# Side-chain swaps in a minibinder against a LysR family regulator

The target is a LysR family transcriptional regulator from Gammaproteobacteria, possibly a single domain of the full protein. The binding site is largely helical, with neighbouring strands and loops, and mixes hydrophobic and charged residues.

Target sequence: MHWDDLRVFLAVAREGSISGGARRLNVQHSTVSRRLLQLEKDLGTRLLERKPSGYELTEAGEELKRSASRMELEFLDCEGALAGRTVSCVATCMSRPSTTWRRVS

Starting minibinder, 75 residues: PSEEDMKQALRDVARELGKELEDFSLDDMSDKNMDIFFEFMRHIMAGEELSEELKEEIKQVIENLIEIEEAKKNN

The predicted pose of the binder on its target:
């Protein structure tokens, strides 16, 4: 499972469609579809459910959206804090699914 | 799956329908047909049976791709 695959999933989840996600990322629909297929295979679960109105998130998809959104925020925070500095930040690539980590606000 | 794996799956179904798909792009599909194709691929990759509705839908996707391919040859 790669961060690029999660980025694709997030775009689709936020746009509400595969084609919307493709436009947001400026990539072809086939690229989005292929990455989503691979992501679902890698996770062993479906993240999207087909409805008459298009695709909606499954319960697993909602959970992944929440987790991936937190990872995205941590990645962006790390980039902002470390612009122009030497850094060892691996939060996006080597993060375990956290059972205890969450943002305190 | 690779893009070529995805295209080969469509070619295989076309052959079962007595048709040929040779030169086509997955991105020739409309948004609606891409959704149908995504669902088809999920079932193939999971080894699941296709519903009769999904079978009919993918047949229509293939027929549309054949029409696009023929239109390109006639231009």
């Amino acid at each position: 499972m790669h961060w690029d695959d999660l980025r694709v999933f997030l775009a689709v989840a936020r746009e509400g469609s595969i084609s919307g996600g493709a436009r947001r990322l400026n990539v072809q629909h086939s690229t989005v579809s292929r990455r989503l297929l691979q992501l679902e295979k890698d996770l062993g679960t479906r993240l999207l459910e087909r409805k008459p109105s298009g695709y909606e998130l499954t319960e697993a998809g909602e959970e992944l959206k929440r987790s991936a959104s937190r990872m995205e925020l941590e990645f962006l925070d790390c980039e902002g804090a470390l612009a122009g500095r030497t850094v060892s930040c691996v939060a996006t690539c080597m993060s375990r699914p956290s059972t205890t980590w969450r943002r305190v606000s | 799956p690779s893009e070529e794996d995805m295209k080969q799956a469509l070619r295989d179904v076309a052959r079962e329908l007595g048709k040929e798909l040779e030169d086509f792009s997955l991105d020739d599909m409309s948004d609606k047909n891409m959704d149908i194709f995504f669902e088809f691929m999920r079932h193939i990759m999971a080894g699941e049976e296709l519903s009769e509705e999904l079978k009919e839908e993918i047949k229509q996707v293939i027929e549309n791709l054949i029409e696009i391919e023929e239109a390109k040859k006639n231009n």

All structures and changes in binding described here come from computation, not experiment. Each round alters the parent sequence, meaning the best design so far, and is compared with it.

## Round 1: D31F

Binder D31, in helix 2, forms a salt bridge with target R23 and a hydrogen bond with target S19. By the model's reckoning, the D31F variant is a far weaker binder than the parent sequence. It cannot be placed reliably on the target, so its contacts are unknown. Phenylalanine offers neither charge nor a hydrogen-bonding group, which probably suits this polar spot badly.

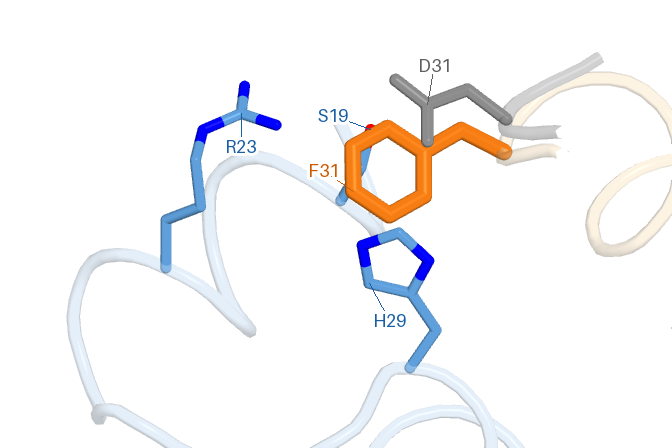
D31F laid onto the parent's pose, with the old side chain gray, the new one orange and target S19, R23 and H29 blue. Throughout, dashed lines are the polar contacts of just the one model drawn; the description keeps to bonds found in a majority of the models.

## Round 2: E48D

Binder E48 lies in a loop and pairs with target R46. Shortening it to aspartate is predicted to make little difference to binding, and E48 stays. D48 forms the same salt bridge, suggesting that either acid can reach the arginine.

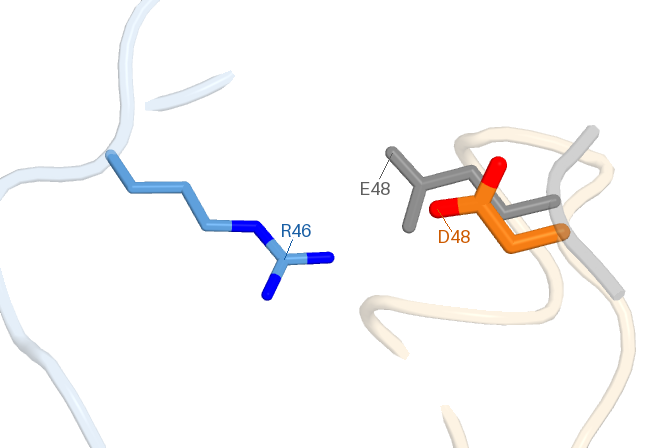
E48D beside target R46.

## Round 3: L26A and I36L

Binder loop residue L26 rests against target S30, while binder I36, in helix 2, grazes target R50. According to the structural model, L26A with I36L decreases binding, and the pair is dropped. Both new side chains make only marginal contact, and binder D27 loses its hydrogen bonds to target S30 and its contact with target Q28. The leucine may help position that loop, but this round cannot separate the two swaps.

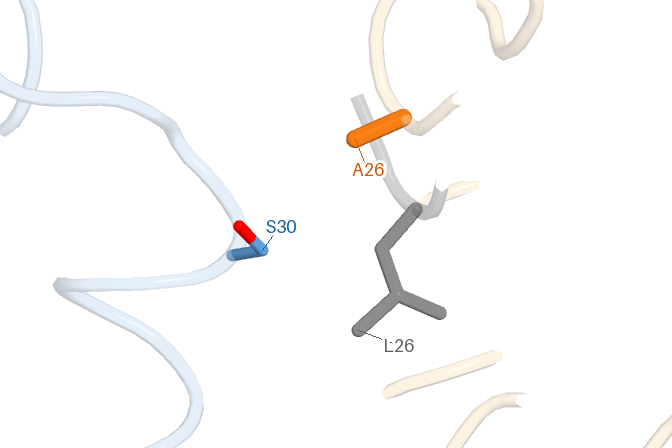
L26A beside target S30.

## Round 4: M34H

Binder M34, in helix 2, lies against target H29. In the M34H variant, predicted recognition of the target is about equal to that of the parent sequence, which is retained. H34 still meets target H29, so its ring appears to be an adequate substitute for methionine.

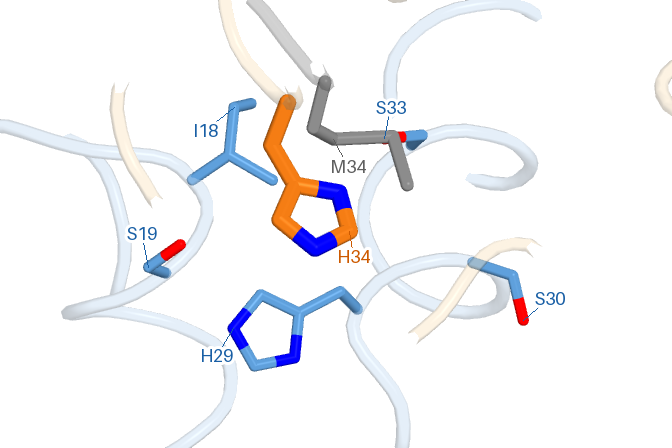
M34H with target I18, S19, H29, S30 and S33.

## Round 5: L54E

Binder L54, in helix 3, only brushes target R50. The prediction places L54E roughly level with the parent sequence, and L54 stays. An acid might in principle pair with the arginine, but E54 makes no consistent target contact, which likely explains the lack of effect.

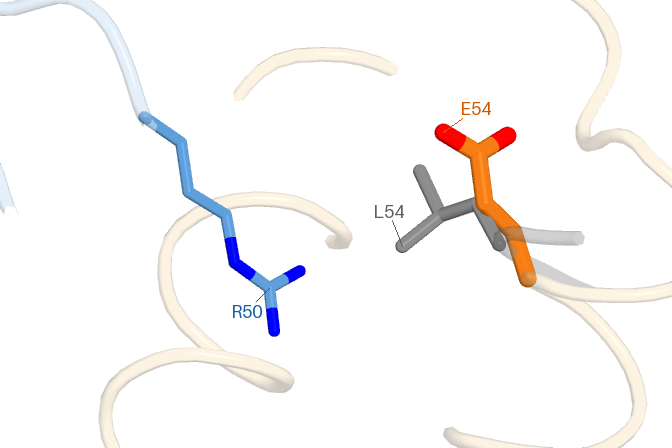
L54E with target R50.

## Round 6: H43L

Binder H43, in helix 2, has a glancing contact with target R46. The model rates the H43L variant a stronger binder, and it becomes the parent sequence. L43 is just as peripheral, so the contacts do not explain the gain. Leucine's greater preference for helices is one possible cause.

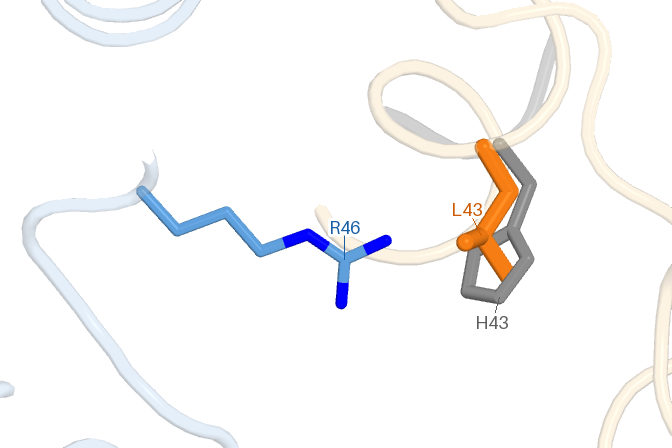
H43L beside target R46.

## Round 7: F38L

Binder F38 projects from helix 2 into a mostly hydrophobic pocket formed by target I18, S33, L36, L37, L48 and Y55. F38L is predicted to make the design bind worse and is discarded. Leucine no longer reaches target I18, L36 or L48. Elsewhere, binder D35 gains a hydrogen bond to target H29 and binder D27 loses one to the target S30 backbone. An underfilled pocket is the likeliest cause of the decline.

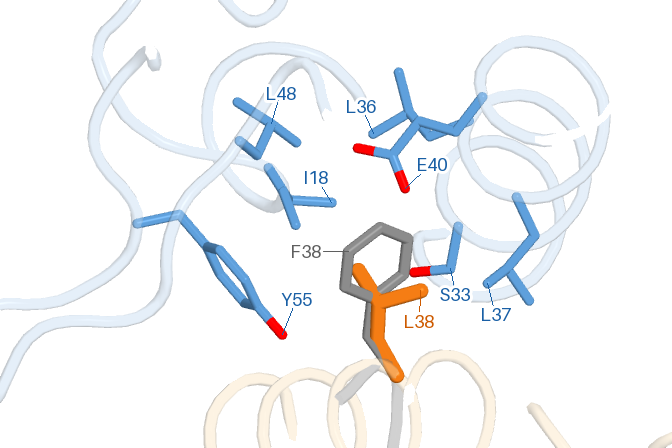
F38L among target I18, S33, L36, L37, E40, L48 and Y55.

## Round 8: M34K

In the current parent sequence, binder M34 touches target H29 and S30. According to the model, M34K decreases binding, so methionine remains. K34 keeps only the H29 contact, and binder D31 no longer sits snugly against target S19. Since the largely neutral histidine is tolerated here, the cost may come from placing a positive charge near an already basic target surface.

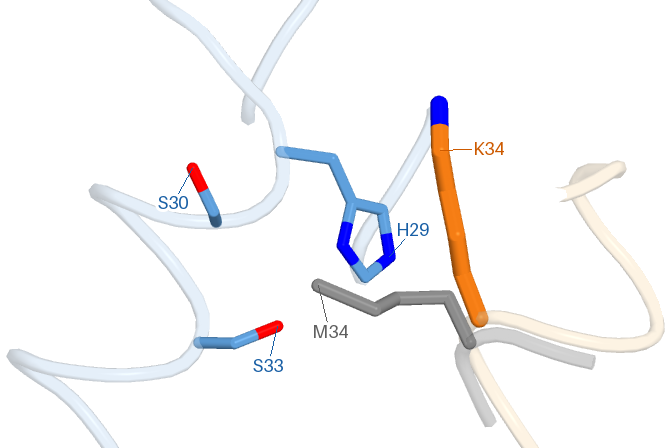
M34K with target H29, S30 and S33.

## Round 9: M45Q

Binder M45, in helix 2, leans on target L37 and K41. With M45Q, computed recognition is about the same as in the parent sequence, and the swap is not kept. Q45 still touches target K41 and hydrogen bonds to the target L37 backbone, while other contacts are both gained and lost. This position seems not to require a hydrophobic side chain.

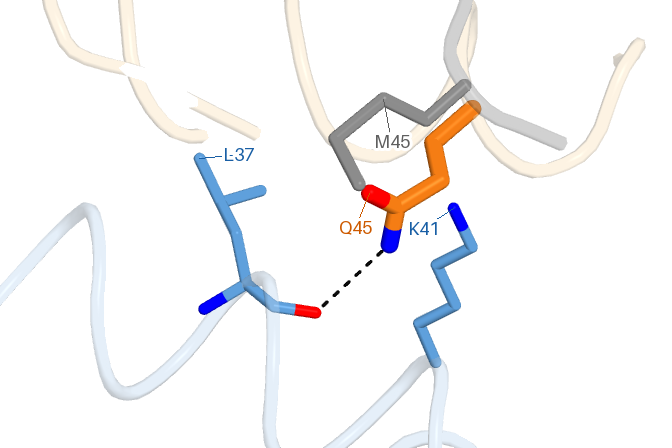
M45Q with target L37 and K41.

## Round 10: D31Q and E57D

Binder D31 engages target S19 and R23, and binder E57, in helix 3, forms a salt bridge with target R50. The calculation puts D31Q with E57D far below the parent sequence, which stands. Q31 touches target S19 but loses the hydrogen bond and the R23 salt bridge, while D57 has no stable target contact. Losing both charge pairs plausibly explains the drop, though each swap's share is unknown.

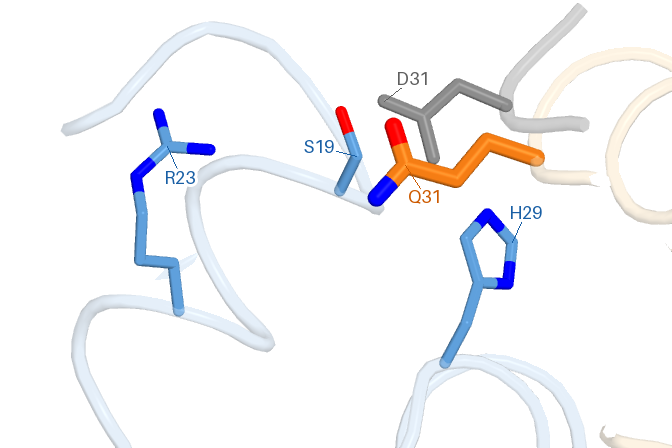
D31Q with target S19, R23 and H29.

## Round 11: R42T

Binder R42, in helix 2, forms a salt bridge with target E40 and a hydrogen bond to the target L48 backbone, but also lies against the positively charged target R46. By the model's reckoning, the R42T variant binds about as well as the parent sequence, and it is not adopted. T42 hydrogen bonds to target E40 and touches R46, and binder E39 gains a salt bridge with target R50. Relief of repulsion may offset the loss of arginine's salt bridge and backbone bond.

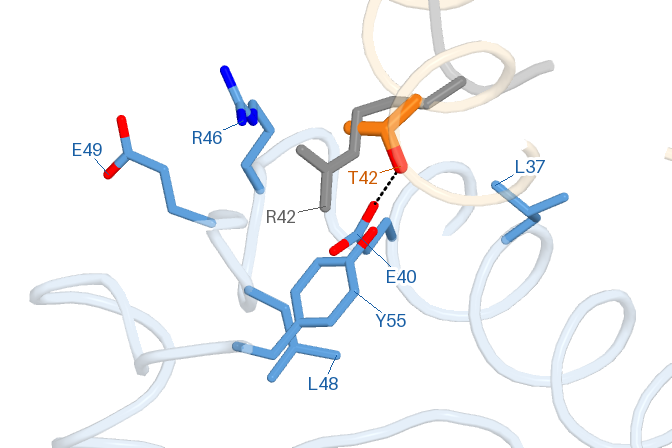
R42T with target L37, E40, R46, L48, E49 and Y55.

## Round 12: I36L

Binder I36, at the fringe of target R50, is now swapped alone. I36L is expected to make the design bind worse, so isoleucine stays. L36 remains marginal and binder M6 gains contact with target L37, leaving no evident explanation at the interface. The result does mean that the decline in round 3 cannot simply be assigned to L26A.

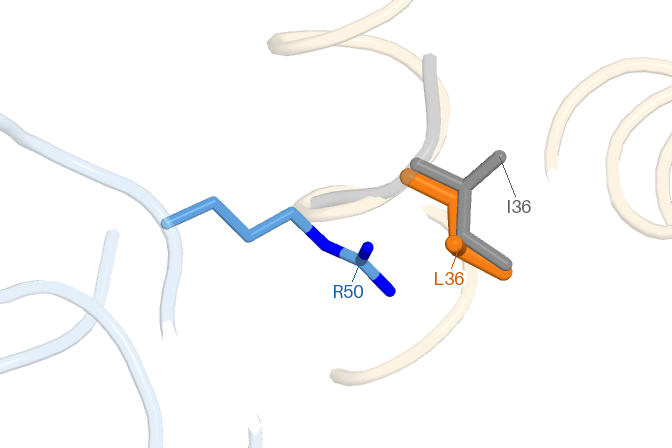
I36L beside target R50.

## Round 13: P1R and R42D

The binder's N-terminal P1 rests on target L37 and Q38, and binder R42 contacts target E40, R46 and L48. According to the structural model, P1R with R42D greatly decreases binding, and neither is kept. No trustworthy bound arrangement emerges. Aspartate might be repelled by target E40, or the new arginine by the basic surface, but both ideas are conjecture.

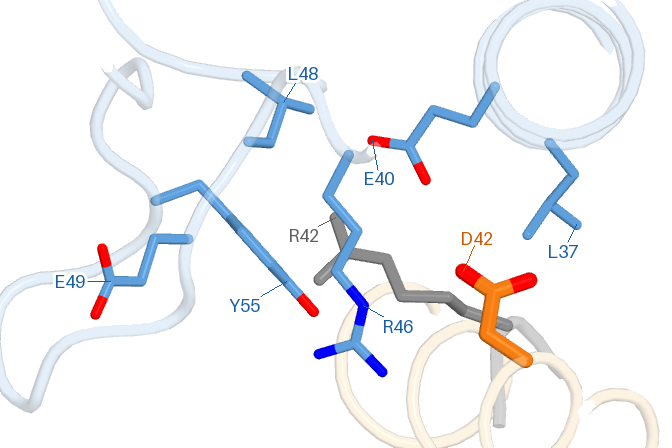
R42D laid onto the parent's pose, with target L37, E40, R46, L48, E49 and Y55.

## Round 14: D35F

Binder D35, in helix 2, lies against target Y55 and hydrogen bonds to it through the binder backbone. In the D35F variant, predicted recognition is far poorer than in the parent sequence, so D35 remains. F35 touches target I18 and Y55, but the hydrogen bond is gone. Binder D31 and M34 also lose close contact with target S19 and S30, respectively. The bulky ring may disturb how the helix sits.

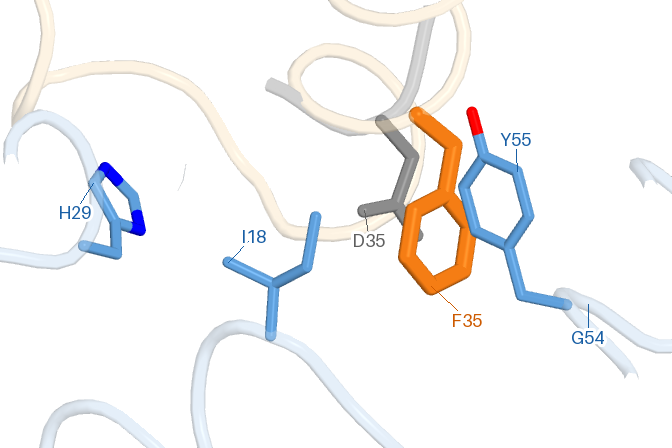
D35F with target I18, H29, G54 and Y55.

## Round 15: F38W

Binder F38 occupies the pocket lined by target I18, S33, L36, L37, L48 and Y55. The prediction ranks F38W far below the parent sequence, and phenylalanine stays. W38 keeps all those neighbours, reaches target E40 and hydrogen bonds to the target S33 backbone. Among shifts elsewhere, binder P1 loses target Q38 and binder M34 loses target S30. These contacts hardly explain so large a fall, but the larger ring may crowd the pocket.

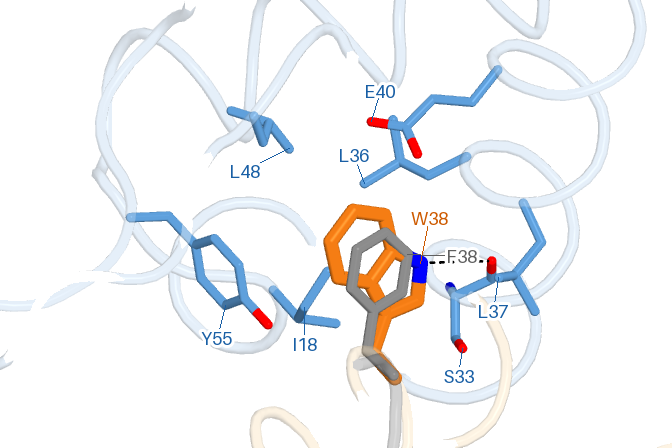
F38W among target I18, S33, L36, L37, E40, L48 and Y55.

## Round 16: R42Q and L43H

Binder R42 bonds to target E40 and the L48 backbone while sitting close to target R46, which binder L43 only skims. R42Q comes with L43H, which restores the starting histidine. The model judges this variant a stronger binder, and it becomes the parent sequence.

Q42 hydrogen bonds to both target E40 and the L48 backbone, and touches R46 without repelling it. Binder M34 and D35 gain contacts with target I18, while binder M45 loses target L37. The variant differs from the starting design only by R42Q and outranks a design already ahead of the start, which points to glutamine as the useful change. It probably helps by removing the charge, as threonine does, while keeping the backbone bond that threonine lacks.

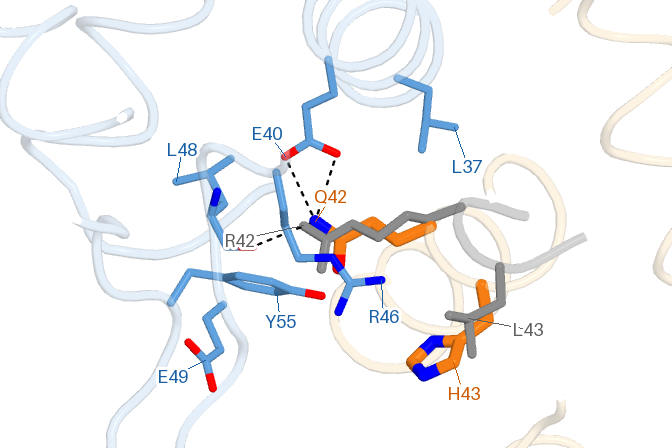
R42Q and L43H with target L37, E40, R46, L48, E49 and Y55.

## Round 17: D27E

Binder loop residue D27 touches target Q28 and hydrogen bonds to the target's S30 side chain and its backbone at H29 and S30. D27E is predicted to make the design bind better, and it is carried forward. E27 keeps these contacts except the H29 bond, and binder D31 loses its hydrogen bond to target S19. The contacts therefore do not account for the gain, although a longer side chain might reach target S30 with less strain.

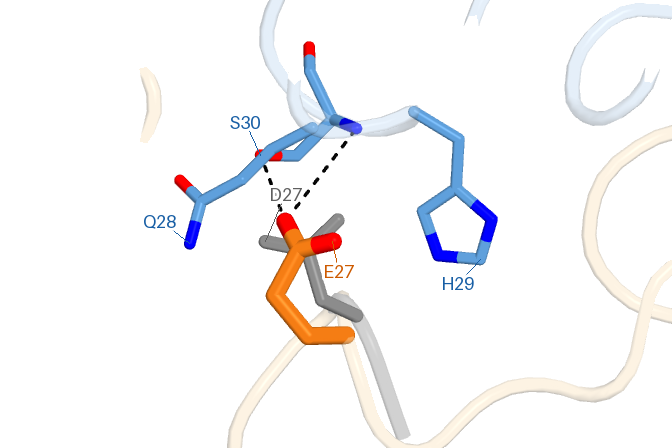
D27E with target Q28, H29 and S30.

## The design with D27E and R42Q

The best design overall carries D27E and R42Q. It is predicted to bind far better than the starting design, and its interface is modelled with confidence.

Final sequence: PSEEDMKQALRDVARELGKELEDFSLEDMSDKNMDIFFEFMQHIMAGEELSEELKEEIKQVIENLIEIEEAKKNN

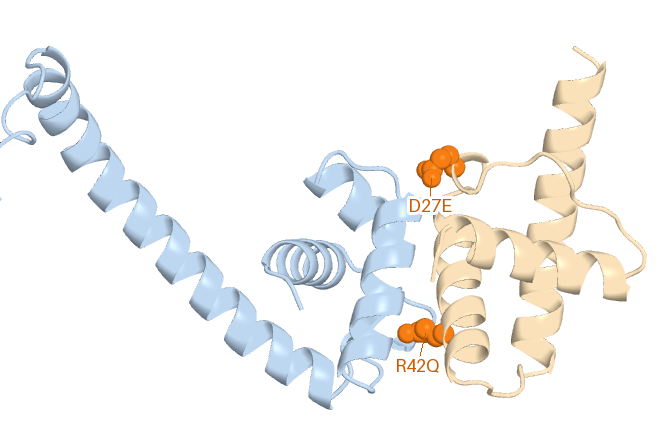
The final complex, with the target pale blue, the binder pale orange and the side chains changed by D27E and R42Q as orange spheres.

## What this target wants from a binder

The predictions favor an interface built on binder helix 2, with phenylalanine at position 38 filling the target's hydrophobic pocket. At binder position 42 they favor glutamine, which is neutral beside target R46 yet reaches both E40 and the L48 backbone. They also favor acidic binder residues around this core: E27 at target S30, D31 at target R23 and D35 at target I18 and Y55. Binder E39 and E57 pair with target R50, and either acid at binder position 48 pairs with target R46.

The binder tolerates M34H, M45Q and L54E without predicted gain. The predictions argue against leucine or tryptophan at binder position 38, phenylalanine at 31 or 35, lysine at 34 and leucine at 36. They also strongly disfavor D31Q with E57D and P1R with R42D, although those swaps are assessed only as pairs.